# A nanobody against the aromatic face of a cold-shock protein

The site on this gammaproteobacterial cold-shock protein posed a problem of mixed chemistry. Tryptophan, phenylalanine and leucine side chains lay exposed on its strands, among lysines, aspartates and an asparagine. A binder had to cover the greasy surface while leaving the polar groups either water or a partner.

Target sequence: MERLTGKVKWFNDAKGLGFIKREEDSDVFVHYKSIACDGHKTLRKGQAVSFCLSDTDFGLQAIEVQIEKEAQLAASVSH

Starting nanobody (VHH, 113 residues): EVQLVESGGGVVQPGGSLRLSCVASRIIVSEHFIAWYRQTPGNQRDWLATILPEGETVYADSVKGRFTVSRDNAKNTVYLQMNSLRPEDTALYYCRDLSSPYWGQGTLVTVSS

Predicted structure:
């Protein structure tokens, strides 16, 4: 399962849904239940994220969405 | 249950315009996120645009500037105005409520001379 990267285009906390922008592909839907964190599952516009794609009844969406820091992402790439 | 019915598709020449309609039942369109998608054979549905409850619109880069979403609350209808159409816009077009797994039959747009 390939992990991809993107940035949150927009996310509505009250409804728990939004979209993630990818550099060279169509934007992908994200639901709050697919955010991989313990507490309140939310995203904010502009956050760098990593995720996998899943084809669901809601169409193509991001799953296992993780919020990335720029420094953390850079360290991973330099390996 | 939630139903959204797409209409307004047809055949249009390159450079032409077309307006699609999305009539909703069982929901009030001004209280939901209503999105437009399109699909070509053998491919997944691509997101095009969303209109938010407060009326803000967000577009995919591929259609920004050419497509406009609007809403008529009295008719419980969302529209997609498509201008400067290209052969690449040929697809089956869908509208959906982002909080629902419902997908309608879509409306076919063919851009060809």
């Amino acid at each position: 399962m390939e992990r991809l990267t993107g940035k949150v285009k927009w996310f509505n906390d009250a409804k728990g849904l939004g979209f993630i922008k990818r550099e060279e592909d169509s934007d992908v839907f994200v639901h709050y239940k697919s955010i991989a964190c313990d507490g309140h599952k939310t995203l904010r516009k502009g956050q760098a994220v990593s995720f996998c794609l899943s084809d669901t009844d809601f169409g193509l969406q991001a799953i296992e969405v993780q919020i990335e820091k720029e420094a953390q992402l850079a360290a991973s790439v330099s390996h | 249950e939630v139903q959204l019915v797409e209409s307004g598709g047809g055949v249009v020449q390159p450079g032409g315009s077309l307006r699609l309609s999305c009539v909703a039942s069982r929901i009030i369109v001004s209280e939901h996120f209503i999105a437009w998608y399109r699909q070509t054979p053998g491919n997944q549905r691509d997101w095009l645009a969303t209109i938010l409850p407060e009326g803000e619109t967000v577009y995919a880069d591929s259609v920004k500037g050419r497509f406009t979403v609007s809403r008529d609350n009295a008719k419980n209808t969302v529209y997609l105005q498509m201008n400067s159409l290209r052969p690449e816009d040929t697809a089956l077009y869908y509208c959906r409520d982002l909080s629902s797994p419902y997908w309608g039959q879509g409306t076919l747009v063919t851009v060809s001379s």

All structures and binding outcomes described here were computed predictions, and none was measured. Residues are numbered sequentially along each chain, without an antibody numbering scheme. Each design was made from, and compared with, the best one up to that point, called the baseline.

## CDR3 and the target's F58 loop

Design 1 combined E to S at position 31, in CDR1, with S to M at position 100, in CDR3. Binder E31 had no lasting contact with the target, and S100 only grazed target F58. With both swapped in, the binder ended up with about the same predicted binding as the baseline, and neither was kept. S31 stayed free and M100 still only grazed F58, so the longer side chain apparently found little to bury. Elsewhere, binder L52 met target W10 and binder Q44 left target L60.

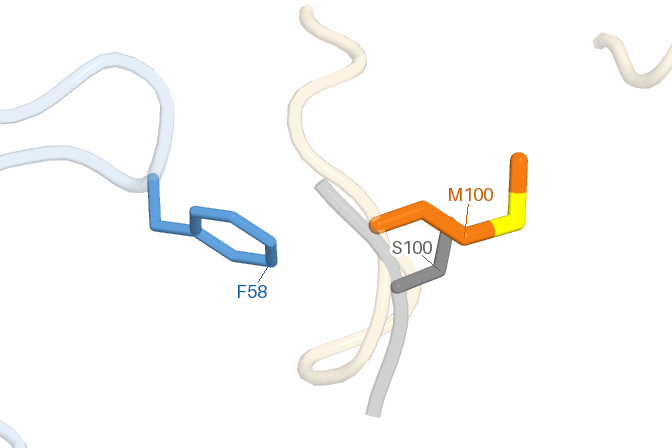
S to M at position 100 beside target F58, with the old side chain gray, the new one orange and the target blue. Each close-up shows one of several predicted models, with close polar atoms joined by dashes; the discussion ignores those that don't recur across predictions.

Design 2 made R to I at position 96, in CDR3, where the arginine lightly brushed target F58. In summary, the predicted direction for binding was downward. The variant could not be placed reliably on the target, and R96 stayed. So light a contact did not explain the loss, though the arginine may have helped to shape CDR3.

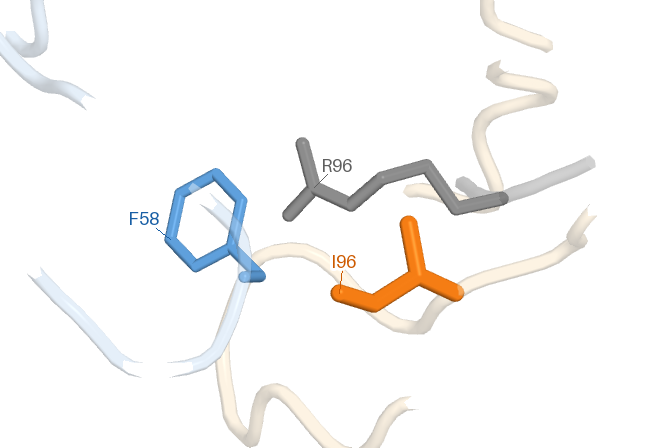
R to I at position 96, shown with target F58.

## The strand surface around target W10, L17 and F19

Design 3 made V to H at position 58, in CDR2, where the valine rested against target K9 and W10. The variant was expected to show stronger binding than the baseline, and it became the new one. H58 lay against W10 without the K9 contact, and binder L52 also reached W10. A flat, polar imidazole may have suited the partly exposed indole better than a branched aliphatic group did.

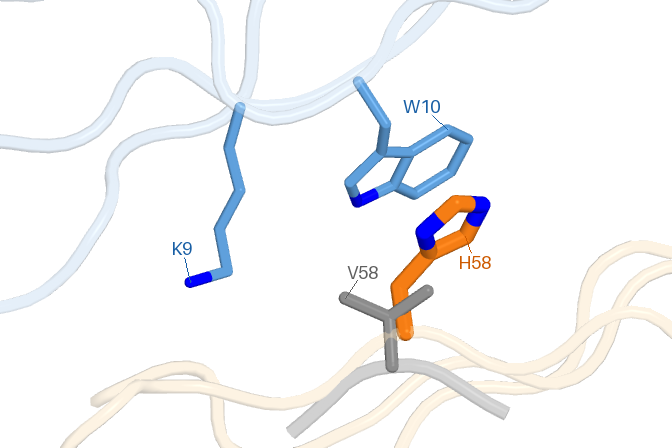
V to H at position 58, with target K9 and W10.

Design 4 made L to R at position 98, in CDR3, where the leucine sat against target L17 and F19. Against the target, the variant was predicted to perform far worse than the baseline, and it was dropped. No dependable arrangement of the complex emerged. The likely cause was a long, charged side chain pushed into a nonpolar patch, with little to repay its loss of water.

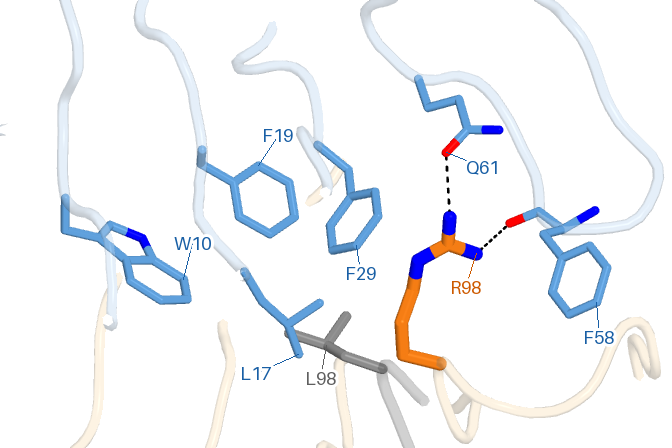
L to R at position 98, among target W10, L17, F19, F29, F58 and Q61.

Design 5 made F to W at position 33, in CDR1, where the phenyl ring touched target W10, N12, K15 and L17. Modelled binding by this variant trailed far behind that of the baseline. Its position on the target was uncertain, and the tryptophan was not kept. The larger indole probably did not fit the space among those residues.

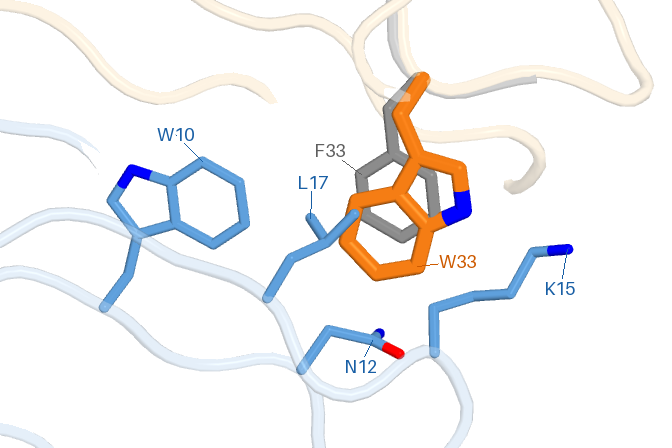
F to W at position 33, overlaid on the earlier design's pose, with target W10, N12, K15 and L17.

Design 6 made L to M at position 98, exchanging the leucine on target L17 and F19 for an unbranched nonpolar residue. When this replacement was made, predicted binding went down, so L98 stayed. M98 held target F19 and reached F29 but gave up L17. Hydrophobicity alone seemed insufficient, and leucine's branched, less flexible shape may have fitted more closely.

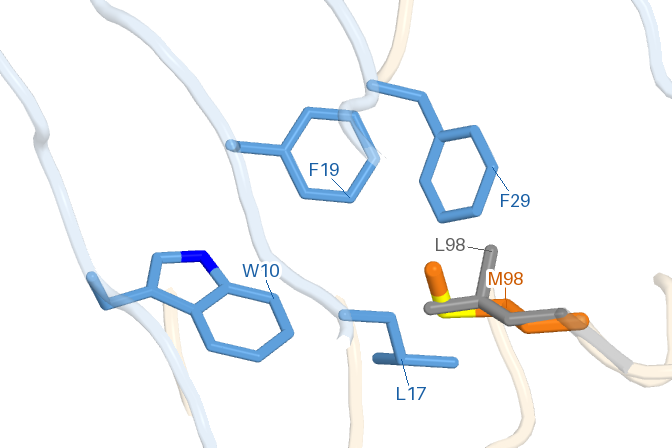
L to M at position 98, with target W10, L17, F19 and F29.

Design 7 made L to V at position 52, in CDR2, where the leucine leaned on target W10. Swapping in valine left the binder predicted to bind much like the baseline, which was retained. The shorter side chain had no persistent target contact, suggesting that this touch on W10 contributed little.

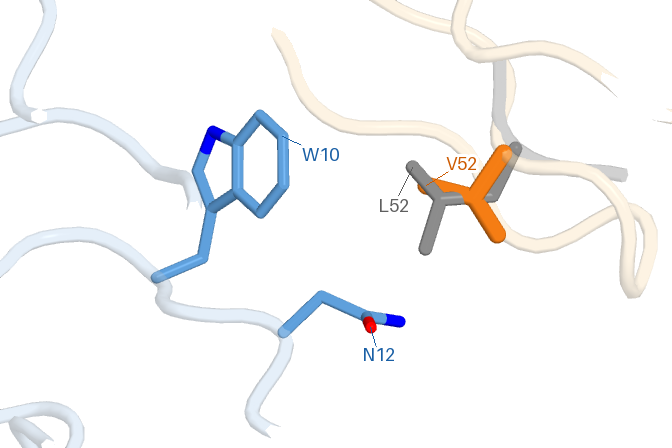
L to V at position 52, near target W10 and N12.

Design 8 made F to Y at position 33, adding a hydroxyl to the ring that met target W10, N12, K15 and L17. The computed direction for binding was steeply downward. No trustworthy bound structure was obtained, and the tyrosine was discarded. As with tryptophan, crowding was a plausible cause, since the hydroxyl lengthened an already large, rigid side chain.

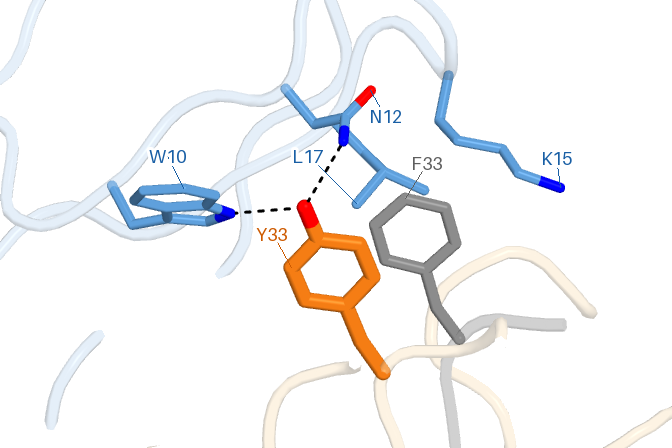
F to Y at position 33, with target W10, N12, K15 and L17.

Design 9 combined F to W at position 33 with L to Y at position 98. The old residues shared target L17, with F33 also on W10, N12 and K15, and L98 also on F19. The variant was expected to show much weaker binding than the baseline and was set aside. It had no well-defined placement. W33 had been damaging alone, so the tyrosine's own effect was unknown, beyond its offering no rescue.

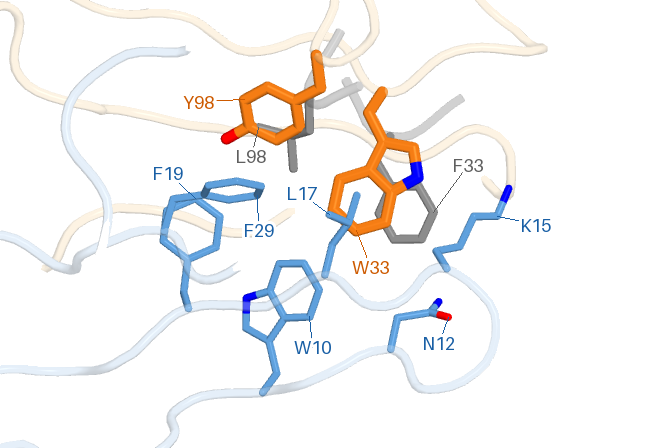
F to W at position 33 and L to Y at position 98, with target W10, N12, K15, L17, F19 and F29.

Design 10 made F to L at position 33, removing the ring that lay against target W10, N12, K15 and L17. Against the target, this variant performed better than the baseline in the prediction, and L33 was carried forward alongside H58. Leucine kept W10, K15 and L17 but not N12, and binder E31 gained a backbone hydrogen bond to target K15. The smaller side chain may have let CDR1 settle closer, consistent with the losses seen for larger rings.

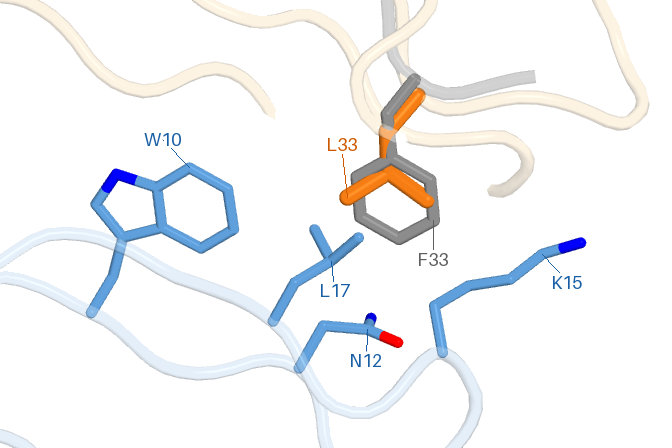
F to L at position 33, with target W10, N12, K15 and L17.

## The flanks at target F58 and at W10 and N12

Design 11 made P to H at position 101, in CDR3, where the proline lay against target D57 and F58. Predicted binding by the variant resembled that of the baseline, so P101 stayed. H101 touched only F58. Binder R96 and W103 gained hydrogen bonds to the backbone of target F58, while W103 lost its bond to the backbone of D57. The gains and losses apparently cancelled.

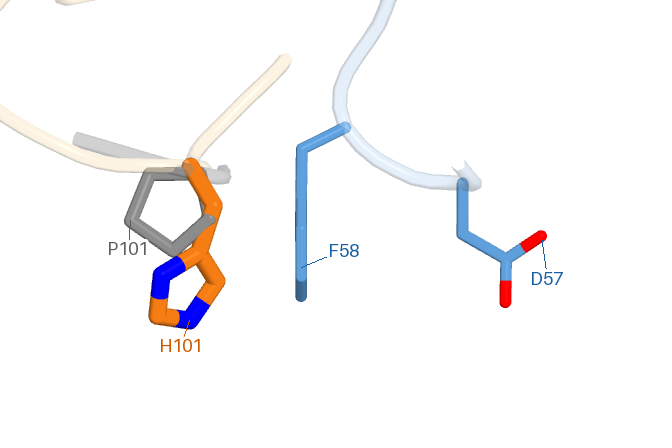
P to H at position 101, with target D57 and F58.

Design 12 made H to L at position 58, where the histidine rested on target W10. With this replacement in the binder, computed binding went sharply down, and H58 was retained. L58 still touched W10, and binder L33 and L98 gained target N12 and W10 respectively, but binder L52 lost both of those residues. Since valine had also fared worse than histidine, the position seemed to favor the imidazole's flatness or polarity over aliphatic contact. The contacts did not fully explain the size of the drop.

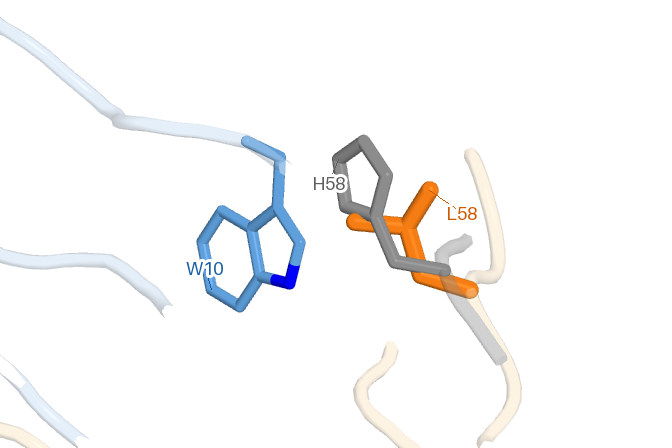
H to L at position 58, beside target W10.

Design 13 combined L to W at position 33 with R to L at position 96. Binder L33 had contacted target W10, K15 and L17, while R96 skimmed target F58. Once both were swapped in, the binder ended up far weaker by prediction, and the pair was rejected. The bound geometry was unresolved. This echoed the separate losses with W33 and with an aliphatic residue at 96, though the blame could not be divided.

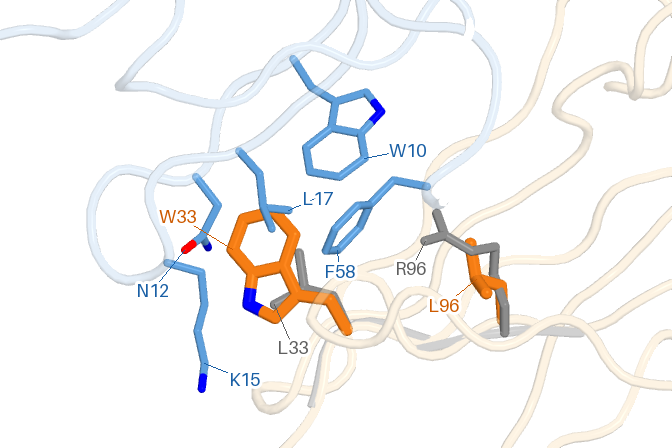
L to W at position 33 and R to L at position 96, overlaid on the earlier design's pose, with target W10, N12, K15, L17 and F58.

Design 14 combined L to E at position 52 with S to E at position 100. In this baseline, binder L52 touched target W10 and N12, and S100 grazed target F58. In summary, predicted binding moved upward, and both glutamates entered the baseline. E52 lay against target N12 and hydrogen-bonded to it, whereas E100 still only grazed F58. Binder E54 also gained a hydrogen bond to N12, L33 regained contact with it, and R96 settled against target F58. Polar partners for the asparagine's amide were a plausible reason, but neither replacement was tested alone.

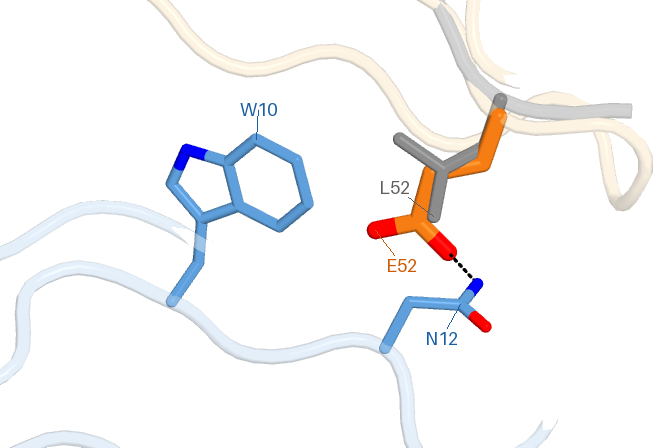
L to E at position 52, with target W10 and N12.

## The target's K9 to F19 stretch

Design 15 combined Y to D at position 59, in CDR2, with L to V at position 98. Binder Y59 had a backbone hydrogen bond to target K9, and L98 by now touched target W10, L17, F19 and F29. The variant was expected to bind far more weakly than the baseline and was not kept. D59 preserved the backbone bond, but V98 only brushed target L17, F29 and F58. Target N12 lost its packing with binder E52 and its hydrogen bond with E54, while binder Q44 met target L60. Valine was probably too short to fill the patch, although the aspartate may have contributed.

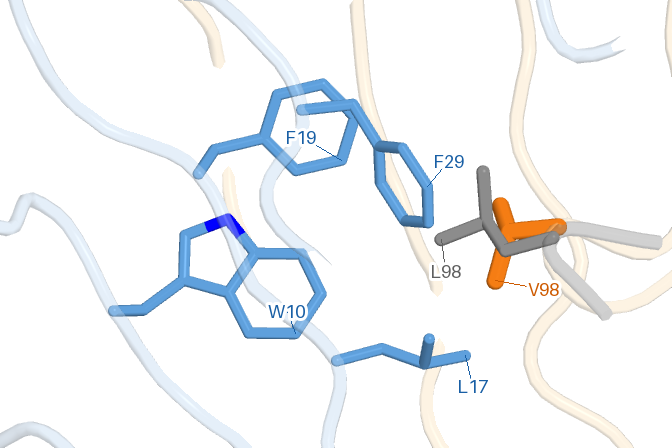
L to V at position 98, with target W10, L17, F19 and F29.

Design 16 made E to G at position 31, whose backbone was hydrogen-bonded to target K15. Against the target, the variant was modelled as performing on par with the baseline, and E31 stayed. Glycine formed the same bond, presumably because a main-chain interaction had no need of the glutamate side chain.

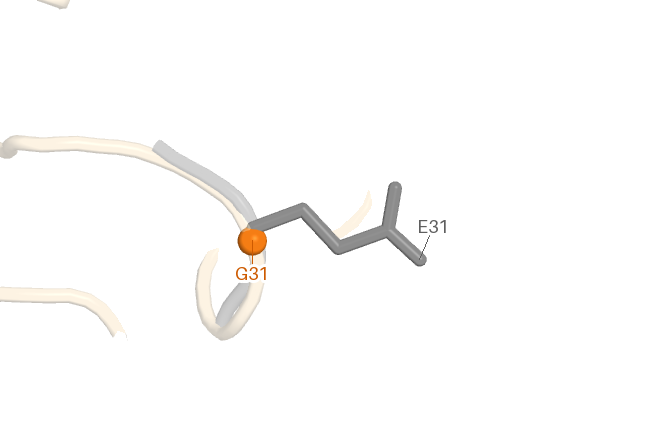
E to G at position 31, with no target residue near enough to be drawn.

Design 17 made L to N at position 33, where the leucine touched target W10, N12, K15 and L17. Computed binding by the variant resembled that of the baseline, which kept L33. N33 contacted only L17, while binder E52 gained target W10 and binder Q44 lost a hydrogen bond to target D55. Asparagine is polar but close to leucine in size, so modest bulk seemed to matter more here than hydrophobicity.

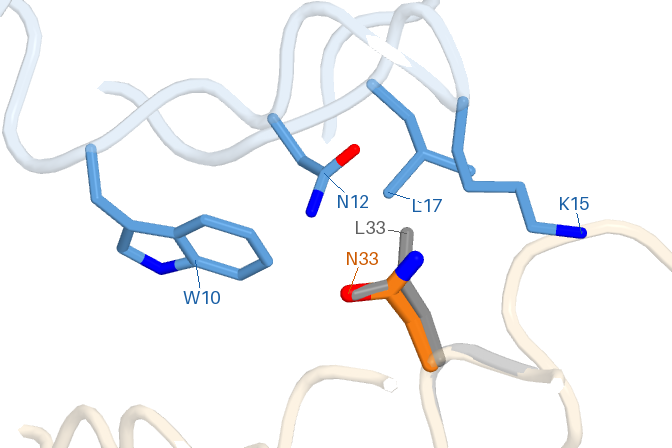
L to N at position 33, with target W10, N12, K15 and L17.

Design 18 combined T to F at position 50 with Y to W at position 59, both in CDR2. Binder T50 had rested on target W10, and Y59 made the backbone bond to target K9. When both replacements were made, predicted binding fell a long way, and they were discarded. No credible placement was found. A phenyl ring in threonine's small space may have collided with W10, but its effect was not separated from that of W59.

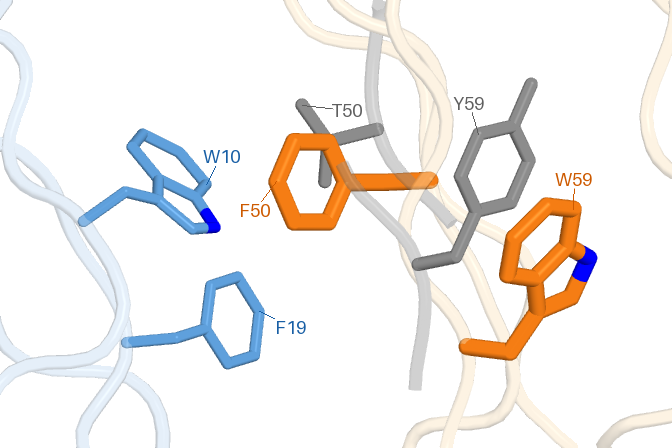
T to F at position 50 and Y to W at position 59, with target W10 and F19.

Design 19 combined H to Y at position 58 with L to R at position 98. Binder H58 had lain on target W10, and L98 on target W10, L17, F19 and F29. Swapping in the pair gave a binder predicted to be far weaker, so the baseline stood. The complex could not be modelled with confidence. R98 alone had caused a large loss and probably sufficed here, leaving tyrosine at 58 unjudged.

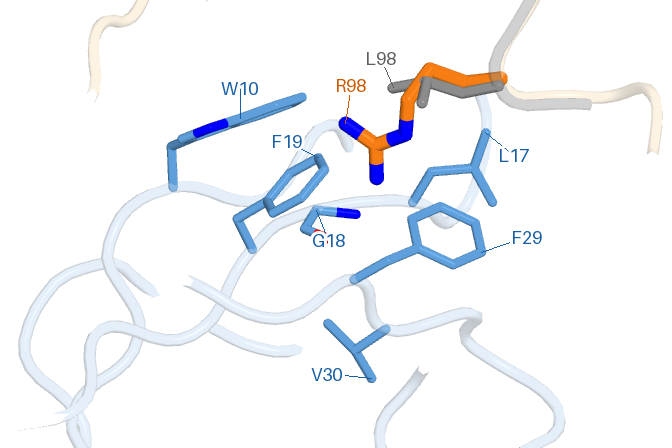
L to R at position 98, overlaid on the earlier design's pose, with target W10, L17, G18, F19, F29 and V30.

## The whole interface

Design 14 was the best overall, with a confidently modelled interface and predicted binding far better than the start. It carried F to L at position 33, L to E at position 52, V to H at position 58 and S to E at position 100.

Final sequence: EVQLVESGGGVVQPGGSLRLSCVASRIIVSEHLIAWYRQTPGNQRDWLATIEPEGETHYADSVKGRFTVSRDNAKNTVYLQMNSLRPEDTALYYCRDLSEPYWGQGTLVTVSS

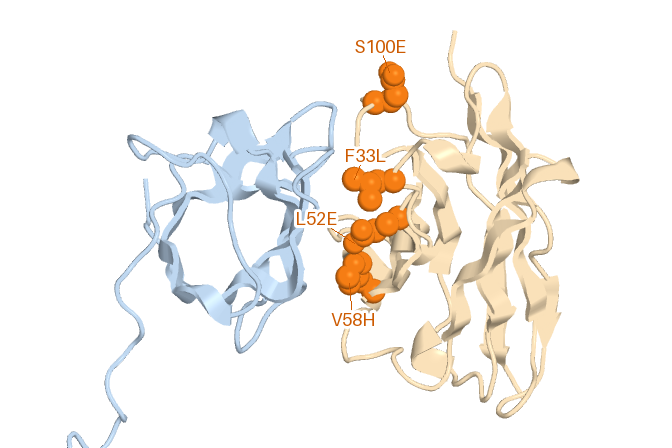
The final complex, with the target pale blue, the binder pale orange and side chains that differ from the start as orange spheres.

Several modelled contacts came from framework residues that were never replaced, so their preferences remained untested. Binder W47 covered target K9, W10, F19 and D27, and binder W103 held the target's D57 and F58. Binder D61 formed salt bridges with target K9 and K21, while binder Q44 and D46 hydrogen-bonded to target D55 and S26 respectively.

For this target, the predictions favored medium-sized side chains over the aromatic patch and polar partners around it. On the binder, that meant leucine at 98 against target W10, L17, F19 and F29, a compact leucine or asparagine at 33, and histidine at 58 beside target W10. They also favored keeping R96, and adding glutamates at 52 and 100 as a pair, with E52 and E54 bonding to target N12. Positions 31 and 101 tolerated the replacements tried. The predictions argued against large rings at 33, arginine or methionine at 98, aliphatic residues at 58 or 96, and added aromatic bulk at 50 and 59 together.